Student: What surface of the target, bacterial peptide deformylase, does this nanobody cover?

Target: MRGRRRTDLGSNLQDRWRHRQPLKSPATLSVRLYGDPVLRQPATRVSPPDEKLSELARCLEATMRVADGIGLAAPQVGISLQIALVDLRKVEKRPSSLEMAGKAVDWRTQMPLFFCNPVITLTRKREEAEEGCLSFPNVYGAVRRSLRIRMDYQDLQGRPMSLQAGGLLARALQHEVDHLQGILFIDRMEPEIRKSIAPSLLELMQTTQSKAKAG

Starting nanobody: EVQLVESGGGVVQPGRSLRLSCAASGFTISKQAMHWVRQAPGKGLEWIGYILTHGATRYNPSLKSLVTISRDDSTNTLYLQMNSLRAEDTAIYYCAKPRPPGSFWFPLDGILYWGKGTLVTVSS

This is the structural model for those sequences.
């Protein structure tokens, strides 16, 4: 029974999502901030194709664009499901690479990239770079990530997909897939870096908890 | 309204030091992550570093030993100390305030407000 923790928050949203009429245009959803328990829940697998899942995907995209982000995972909007997206097209100065079916692909043609039920295979080479997160306003820090990864996933039509990514795309995918496992970028920081942001994290958590009690 | 006014630029000889100032109004700089960026002639924007709300600083690794960011909360002013200046440090220098909420990918993509900039020319 307790292995269904996701149902306390996500299932209510899932049920409402499944029974509502389709919207004329996608709704933006509220981005959940650090301190919200949903960010720590491992998300539930999904079964695409599903029209309600596709509608959620459109809402995630709309939410990411309003928030001016380059990635967003469903737990960040309070929905504990294994679906996320990235869209790196607005980033000009950081290189990315993409291979699909063993061939190099212009990664820009694949954005926005939606993925369900992802599994990442890491490679040995790692790179340290600054990350931020929409769930952590005004918090930044260096995180080491694999420079190249393989991701196996399902698209919104339920097709099994596989890609290899490098550079910023690899970093972004690792960041978003972590969200689906309840892992946050602050968990990946070296201890000294984590310590340097600890006061900011405490303030953010207290603010989030204060709003939850008032509501 | 949010305003950022940089000052302290000018012509300086190679090897010298220079301190730039950024006077902020319309918000409290100690409540925001604050950045310095620069743009050399004919080049794109380059991130220099940031200072967080609690005072921790981080720098572009290529500039780490050459620059120091600080602030004075009592005057709401951000500073950039630059040492051992080189000709390639000739640029317009900007202070910047981040977008709220923060962007996933940040140095240059997470900035909402820019000052007018101050020109630093390093020439012999």
């Amino acid at each position: 029974m307790r292995g269904r923790r996701r149902t306390d928050l996500g299932s209510n949203l899932q049920d409402r999502w499944r029974h509502r009429q389709p919207l004329k245009s996608p709704a933006t959803l509220s981005v959940r901030l650090y301190g919200d328990p949903v960010l720590r829940q491992p998300a539930t697998r999904v079964s695409p194709p599903d029209e309600k899942l596709s509608e959620l995907a459109r809402c995630l995209e709309a939410t990411m664009r309003v928030a001016d982000g380059i990635g967003l995972a469903a737990p960040q909007v309070g929905i504990s499901l294994q679906i996320a997206l990235v869209d790196l097209r607005k980033v000009e100065k950081r290189p990315s690479s993409l291979e699909m079916a063993g061939k190099a692909v212009d990664w820009r043609t694949q954005m926005p990239l939606f993925f369900c039920n992802p599994v990442i295979t890491l490679t040995r080479k790692r790179e340290e770079a600054e990350e931020g997160c929409l769930s952590f306003p005004n918090v930044y820090g260096a995180v080491r990530r694999s420079l190249r990864i393989r991701m196996d996933y399902q698209d919104l039509q339920g097709r099994p997909m596989s890609l290899q990514a490098g550079g910023l795309l690899a970093r972004a995918l690792q960041h978003e897939v972590d969200h689906l496992q309840g892992i946050l970028f602050i968990d990946r920081m070296e201890p000294e870096i984590r310590k340097s942001i600890a006061p900011s994290l405490l303030e953010l958590m207290q603010t989030t908890q204060s709003k939850a009690k008032a509501g | 309204e949010v305003q950022l006014v940089e000052s302290g630029g000018g012509v300086v000889q190679p090897g010298r030091s220079l301190r730039l100032s950024c006077a902020a109004s319309g918000f409290t700089i100690s409540k925001q992550a604050m950045h310095w960026v620069r743009q050399a002639p004919g080049k794109g924007l380059e991130w220099i570093g940031y200072i967080l709300t609690h005072g921790a600083t981080r720098y572009n690794p290529s500039l780490k030993s050459l620059v120091t960011i600080s602030r004075d909360d009592s005057t709401n002013t951000l500073y950039l100390q630059m040492n051992s200046l080189r000709a390639e440090d000739t640029a317009i220098y900007y202070c910047a305030k981040p977008r709220p909420p923060g962007s996933f990918w940040f140095p240059l993509d997470g900035i909402l407000y820019w000052g007018k900039g101050t020109l630093v020319t390093v020439s012999s």

Tutor: Numbering runs sequentially along each chain, with no antibody scheme. Of the nanobody's three binding loops, CDR1 and CDR2 cover the target's Glu130, Tyr140 and a helix around Ser200. CDR3 reaches the target's acidic Asp68 and a patch formed by Ile70, Arg171, Ala172 and His175. All the structures and binding outcomes here are computed predictions rather than measurements.

Student: In what direction, if any, would Phe104→Met in CDR3 move binding?

Tutor: Predicted binding stays about where it is, so the starting design remains the running best. Phe104 rests against the target's Ile70, Ala172 and His175, with a backbone hydrogen bond to Gly132. Methionine keeps only the Ile70 contact, which suggests that the aromatic ring is dispensable here.

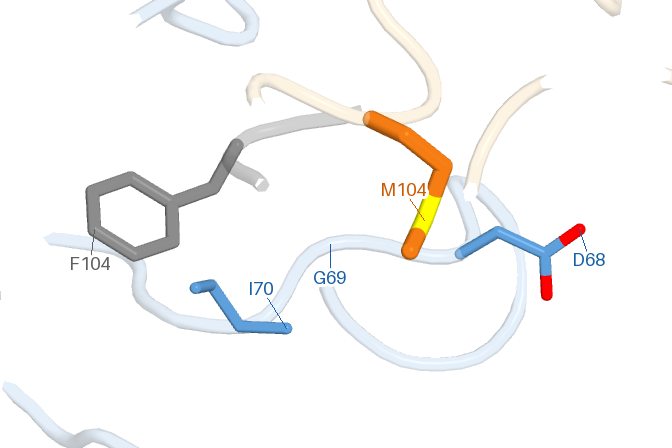
Phe104→Met beside target Asp68, Gly69 and Ile70, with the old side chain gray, the new one orange and target residues blue. These views use one predicted model apiece and draw its polar contacts as dashes; the discussion ignores those that don't recur across predictions.

Student: Suppose Ala33→Asn/His54→Gln is introduced. What happens to binding?

Tutor: Predicted binding decreases sharply. Ala33 in CDR1 lies against target Tyr140, while His54 in CDR2 meets target Pro199 and hydrogen-bonds to Ser200. The candidate has no reliable bound structure. Crowding at 33 or loss of the ring at 54 could be responsible, but their effects cannot be separated.

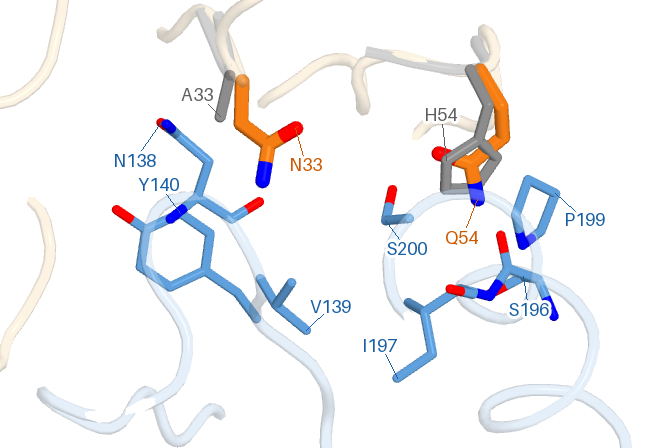
Ala33→Asn/His54→Gln laid onto the earlier pose, near target Tyr140, Pro199 and Ser200.

Student: Can the Ser103→Gln candidate out-bind the running best?

Tutor: No, it is predicted to fall far short. This CDR3 serine only brushes the target's Gly69, Gly132, Cys133, Leu134 and Tyr140. Glutamine cannot be placed with confidence; its longer side chain may need more room than these loops leave.

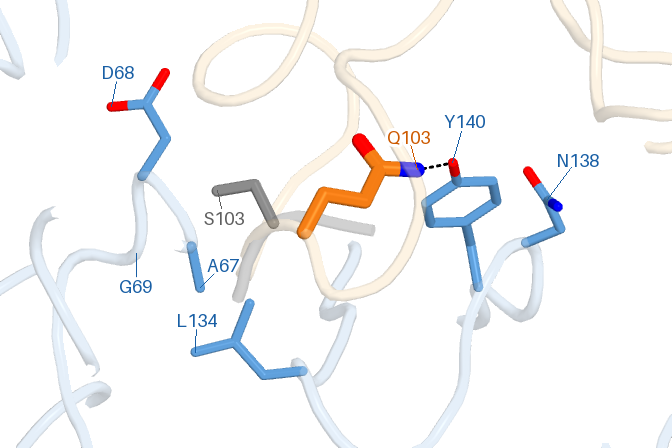
Ser103→Gln with target Gly69, Leu134 and Tyr140.

Student: Tell me whether Ser103→Gly/Phe104→Asn gains or loses affinity.

Tutor: It gains predicted affinity and becomes the running best. Both new residues touch the target only lightly, and position 104 gives up its packing. However, the nanobody shifts: its Trp105 takes over the contacts with target Ala172, His175 and Gly132 and adds Glu131, while framework Trp47 meets target Glu130. A smaller, more flexible loop tip may permit this, though neither mutation can be credited alone.

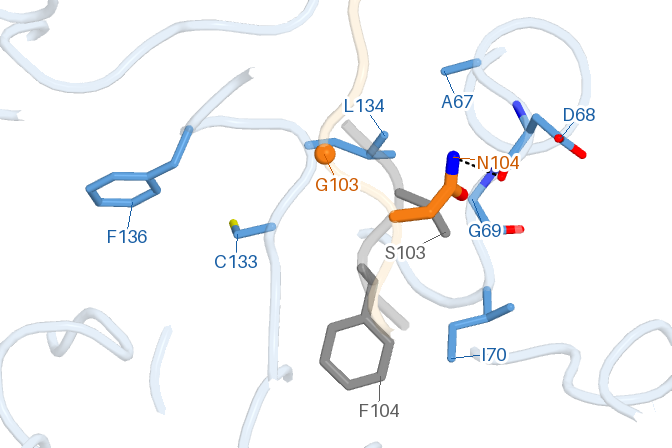
Ser103→Gly/Phe104→Asn with target Asp68, Ile70, Cys133 and Leu134.

Student: Which way, if any, would Arg58→Tyr/Arg99→Tyr move binding?

Tutor: Steeply downward, in the prediction. Arg58 in CDR2 forms a salt bridge with target Glu130, whereas Arg99 in CDR3 now only grazes target Asp68. No dependable pose emerges. Removing positive charges that face acidic residues is a plausible cause.

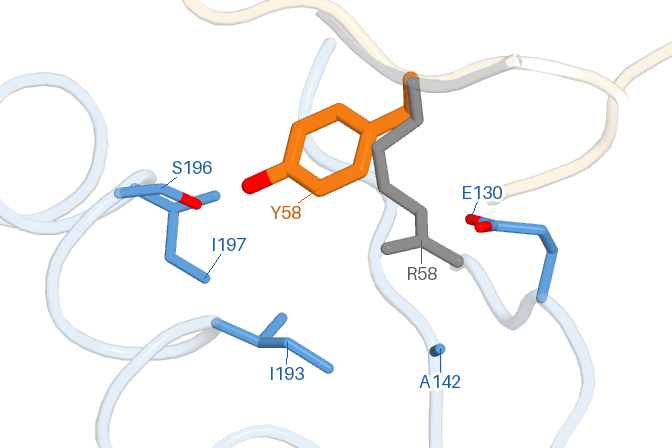
Arg58→Tyr laid onto the earlier pose, near target Glu130 and Ala142.

Student: If Pro98→Ser goes in, what happens to binding?

Tutor: Modelled binding decreases greatly. Pro98, early in CDR3, has only glancing contact with target Asn138 and Tyr140, which hardly explains so large a loss. Serine's placement is uncertain, but a small polar residue might support the loop less well than a nonpolar one.

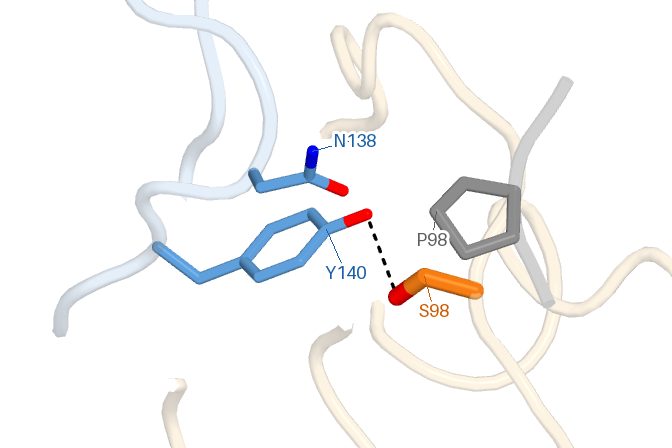
Pro98→Ser with target Asn138 and Tyr140.

Student: Can Ala33→Phe/Phe106→Tyr out-bind the running best?

Tutor: No, its computed binding falls far short. Binder Ala33 fits against target Asn138 and Tyr140, its backbone hydrogen-bonding to Asn138, and Phe106 in CDR3 leans on target Arg94. The candidate finds no convincing fit. A ring may be too bulky at 33, although the added hydroxyl at 106 could also matter.

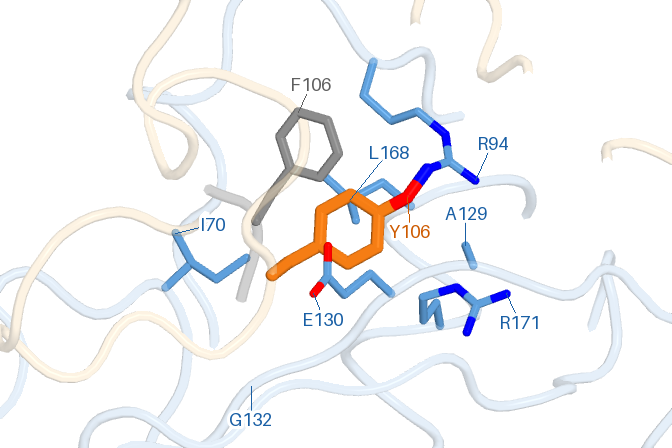
Phe106→Tyr with target Ile70, Arg94 and Arg171.

Student: Does Trp105→Ser gain or lose affinity?

Tutor: It loses a great deal of predicted affinity. This CDR3 tryptophan nestles among the target's Ile70, Glu131, Arg171, Ala172 and His175, with a backbone hydrogen bond to Gly132. The new complex is unresolved, but serine presumably cannot fill the space that the broad indole ring occupies.

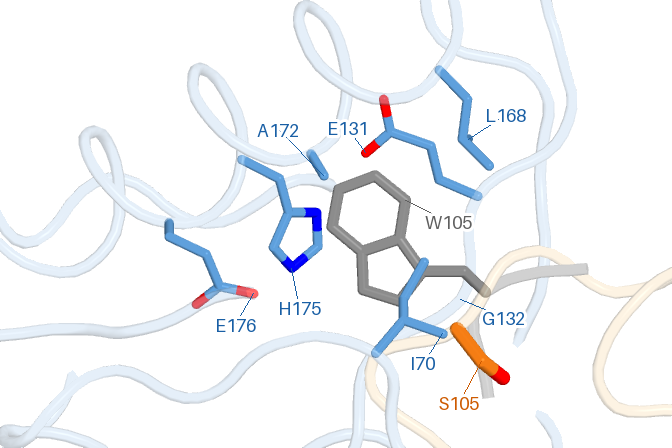
Trp105→Ser with target Ile70, Glu131, Ala172 and His175.

Student: In what direction would Arg58→Leu/Leu112→Trp move binding?

Tutor: Far downward, as modelled, and without a trustworthy pose. Leucine cannot reproduce binder Arg58's salt bridge to target Glu130. Leu112 in CDR3 has no consistent target contact, so the lost charge is the readier explanation, though tryptophan could disturb the loop itself.

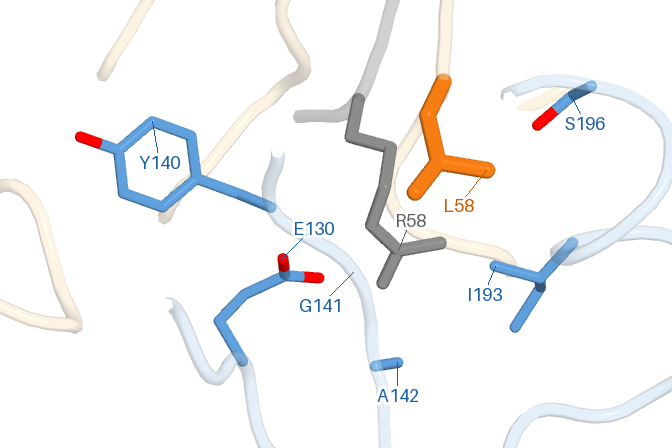
Arg58→Leu with target Glu130, Tyr140 and Ala142.

Student: Suppose Gly103→Leu/Asp109→Phe is introduced. What happens?

Tutor: Predicted binding decreases heavily. Binder Gly103 skims the target loop from Cys133 to Tyr140, and Asp109, also in CDR3, sits against target Val91. The new contacts cannot be assigned. Crowding at 103 would agree with the glutamine result, but the change at 109 may contribute.

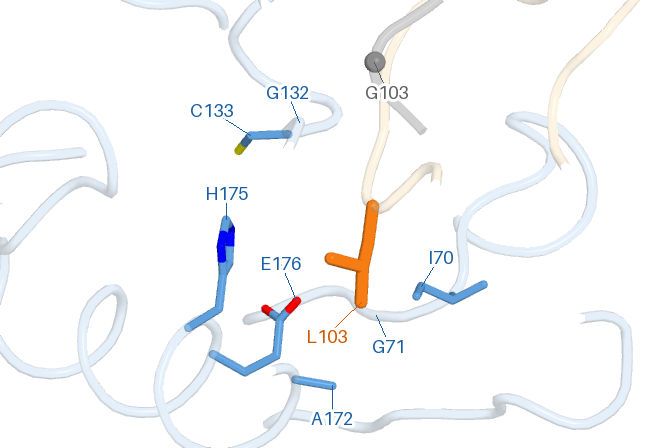
Gly103→Leu laid onto the earlier pose, near target Ile70, Cys133 and His175.

Student: Can Pro100→Tyr out-bind the running best?

Tutor: Yes, it is predicted to, and it is carried forward. Proline at this CDR3 position makes no lasting target contact, while tyrosine lies against target Ala67 and Asp68. Binder Asn104 also gains a hydrogen bond to target Lys90, and binder Asp109 a salt bridge to target Arg94. The larger side chain seems to reach unused surface and may help settle the loop.

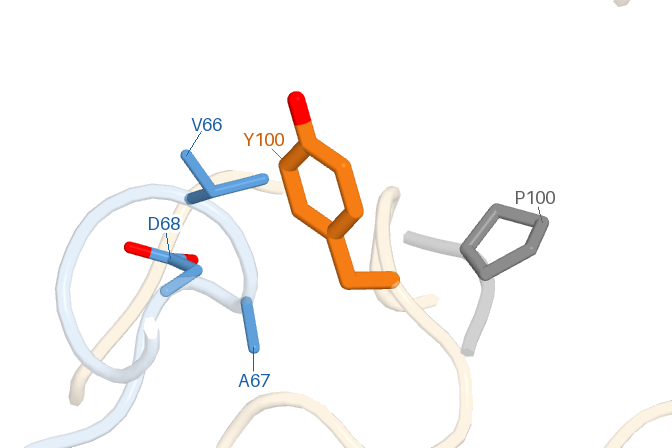
Pro100→Tyr with target Val66, Ala67 and Asp68.

Student: Tell me whether Tyr50→Phe/His54→Val gains or loses affinity.

Tutor: It loses predicted affinity by a wide margin. In CDR2, Tyr50 hydrogen-bonds to target Glu130 and the backbone of Tyr140, and His54 now hydrogen-bonds to target Glu203. No clear binding mode results. Neither new side chain can make those bonds, which suggests that polar groups matter at one or both positions.

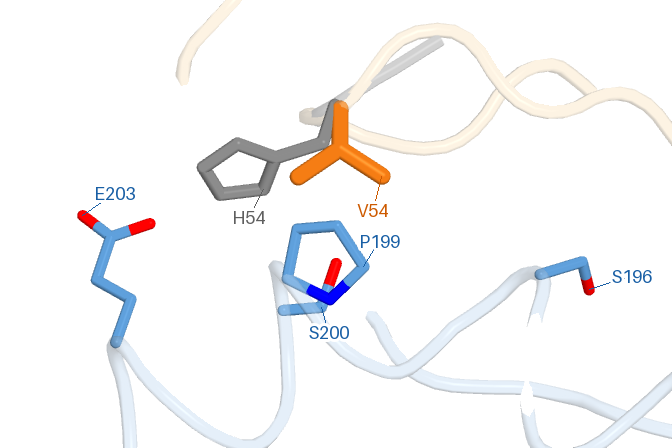
His54→Val laid onto the earlier pose, near target Pro199, Ser200 and Glu203.

Student: Which way, if any, would Gln32→Ser/Pro98→Leu move binding?

Tutor: Upward, in the prediction, making this the running best. Position 32 in CDR1 brushes target Asn138 before and after, but Leu98 presses against target Tyr140, which proline only grazed. The nanobody shifts, gaining a backbone hydrogen bond from its Gly103 to target Ile70 and contact between framework Trp114 and target Arg4, while its Thr53 loses packing against target Asn138. Leucine's hydrophobic contact is a plausible contributor, though it is not tested alone.

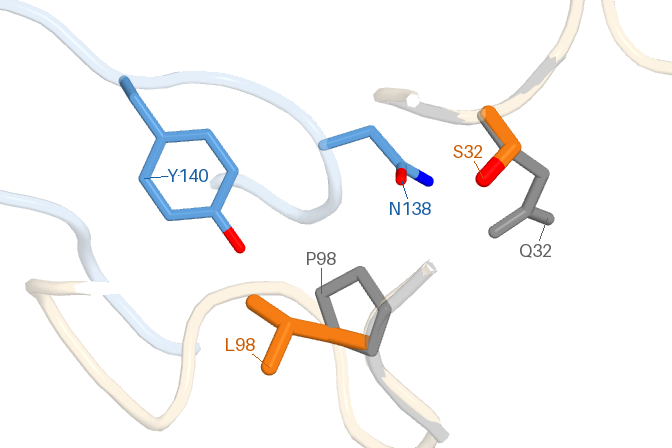
Gln32→Ser/Pro98→Leu with target Asn138 and Tyr140, the old binder laid onto the new pose.

Student: What happens to binding with Leu52→Asn/Gly110→Phe?

Tutor: It is expected to decrease sharply. Leu52 in CDR2 lightly touches target Asn138, Tyr140 and Ile197, and Gly110 in CDR3 just reaches target Asp68. These faint contacts do not explain the loss, and the candidate offers no reliable structure to inspect.

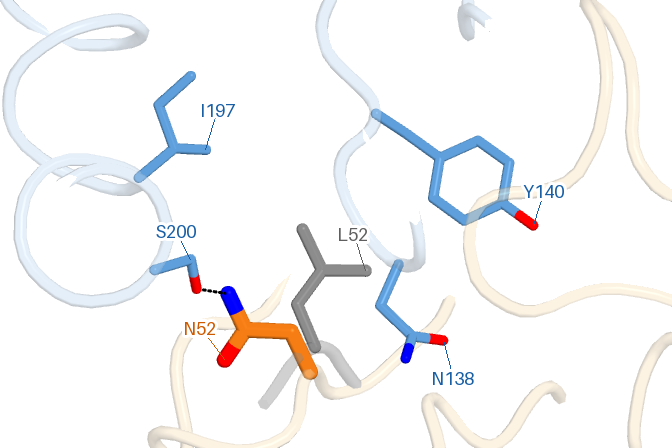
Leu52→Asn with target Asn138, Tyr140 and Ile197.

Student: Can Arg58→Gly out-bind the running best?

Tutor: No, it falls far short in predicted binding, with no settled pose. Glycine removes the side chain that lies against target Glu130 and pairs with its charge. This single mutation shows that binder Arg58 matters in itself, and a lost salt bridge would fit the tyrosine and leucine candidates too.

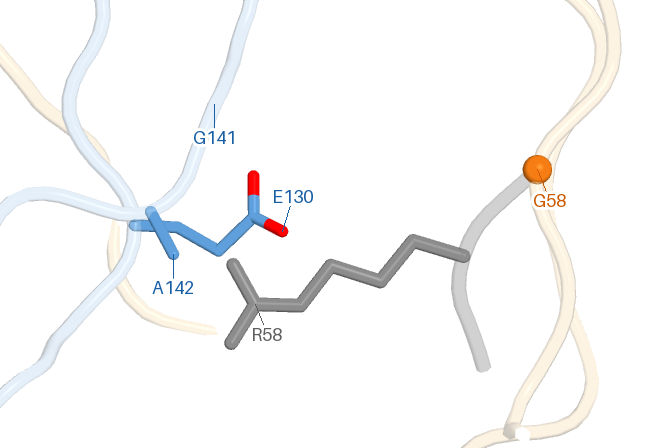
Arg58→Gly with target Glu130, Gly141 and Ala142.

Student: Does Asp109→Glu gain or lose affinity?

Tutor: It loses predicted affinity. Binder Asp109 contacts target Val91 and hydrogen-bonds to the backbone of Glu92. Glutamate keeps the Val91 contact but trades that bond for a salt bridge with target Arg94. The pose also shifts, and binder Trp114 loses its packing against target Arg4. With charge unchanged, the extra length appears to be the problem.

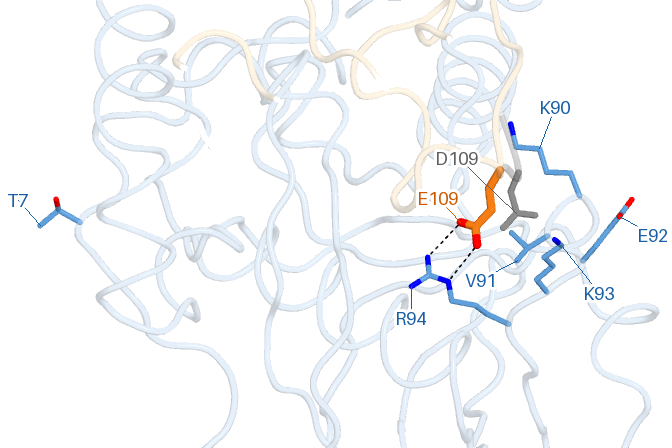
Asp109→Glu with target Val91, Glu92 and Arg94.

Student: In what direction would Gly110→Phe/Ile111→Leu move binding?

Tutor: Far downward, as computed. Ile111 in CDR3 rests on target Arg5 and Asp68, its backbone hydrogen-bonding to Asp68. In the shifted pose, neither new residue holds a target contact. Binder Gly102 loses its hydrogen bonds to target Leu134 and Tyr140, and binder Pro101 swaps packing on target Asn138 for a backbone bond. Added bulk, altered branching or both seem to unseat the loop.

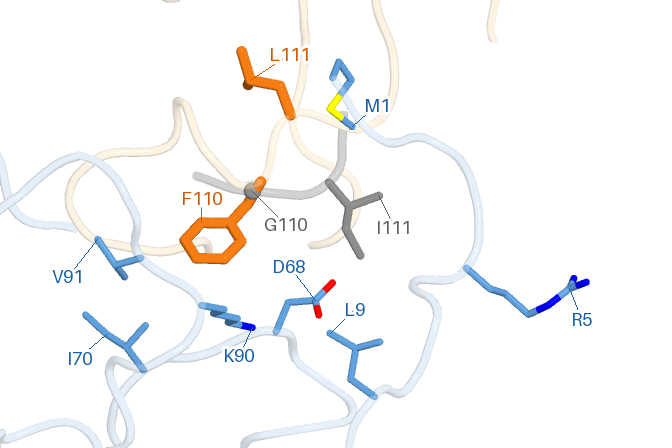
Gly110→Phe/Ile111→Leu with target Arg5, Asp68 and Lys90.

Student: Suppose Trp105→Gly/Gly110→Phe is introduced. What happens to binding?

Tutor: Predicted binding decreases greatly. Binder Trp105 by now also lies against target Leu168 and Gly132, while binder Gly110 grazes target Asp68. No credible pose is found. Losing the indole probably hurts, as it does with serine, but Phe110 may share the blame.

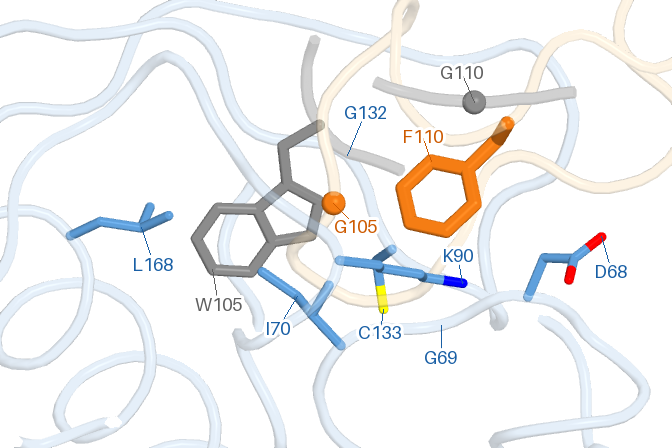
Trp105→Gly/Gly110→Phe with target Asp68, Ile70, Gly132 and Leu168.

Student: Which design is best overall?

Tutor: The one carrying Gln32→Ser/Pro98→Leu/Pro100→Tyr/Ser103→Gly/Phe104→Asn. It is predicted to bind far better than the start, with a confidently modelled interface.

Final nanobody: EVQLVESGGGVVQPGRSLRLSCAASGFTISKSAMHWVRQAPGKGLEWIGYILTHGATRYNPSLKSLVTISRDDSTNTLYLQMNSLRAEDTAIYYCAKLRYPGGNWFPLDGILYWGKGTLVTVSS

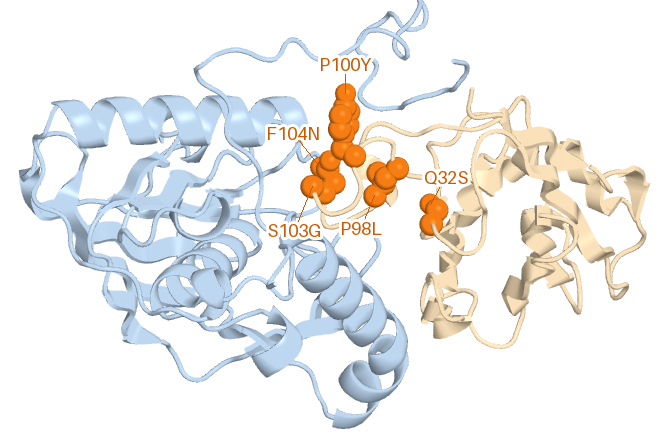
The whole final complex, with the target pale blue, the binder pale orange and side chains that differ from the start as orange spheres.

Student: So what does this target want from a binder?

Tutor: The predictions favor a large aromatic residue, Trp105, in the target's patch around Ile70 and His175, and a long, positive Arg58 opposite target Glu130. Single mutations support both. They also support Tyr100 against target Ala67 and Asp68, and aspartate over the longer glutamate at binder position 109.

At the CDR3 tip, the favored design has Gly102 and Gly103 bonding directly to the target's backbone, and a polar Asn104 hydrogen-bonding to target Asp68 and Lys90. It meets target Tyr140 with a small Ala33 and a hydrophobic Leu98. It also keeps the hydrogen-bonding Tyr50 and His54 facing the target's glutamates, and Ile111 against target Arg5 and Asp68. These preferences rest mostly on paired mutations or modelled contacts, so they are less certain.

The predictions argue against shrinking binder residue 105, removing the charge at 58, enlarging 103 or placing serine at 98. Bulk at 33 and 110 also looks risky: every candidate carrying it fares far worse, although always alongside another mutation.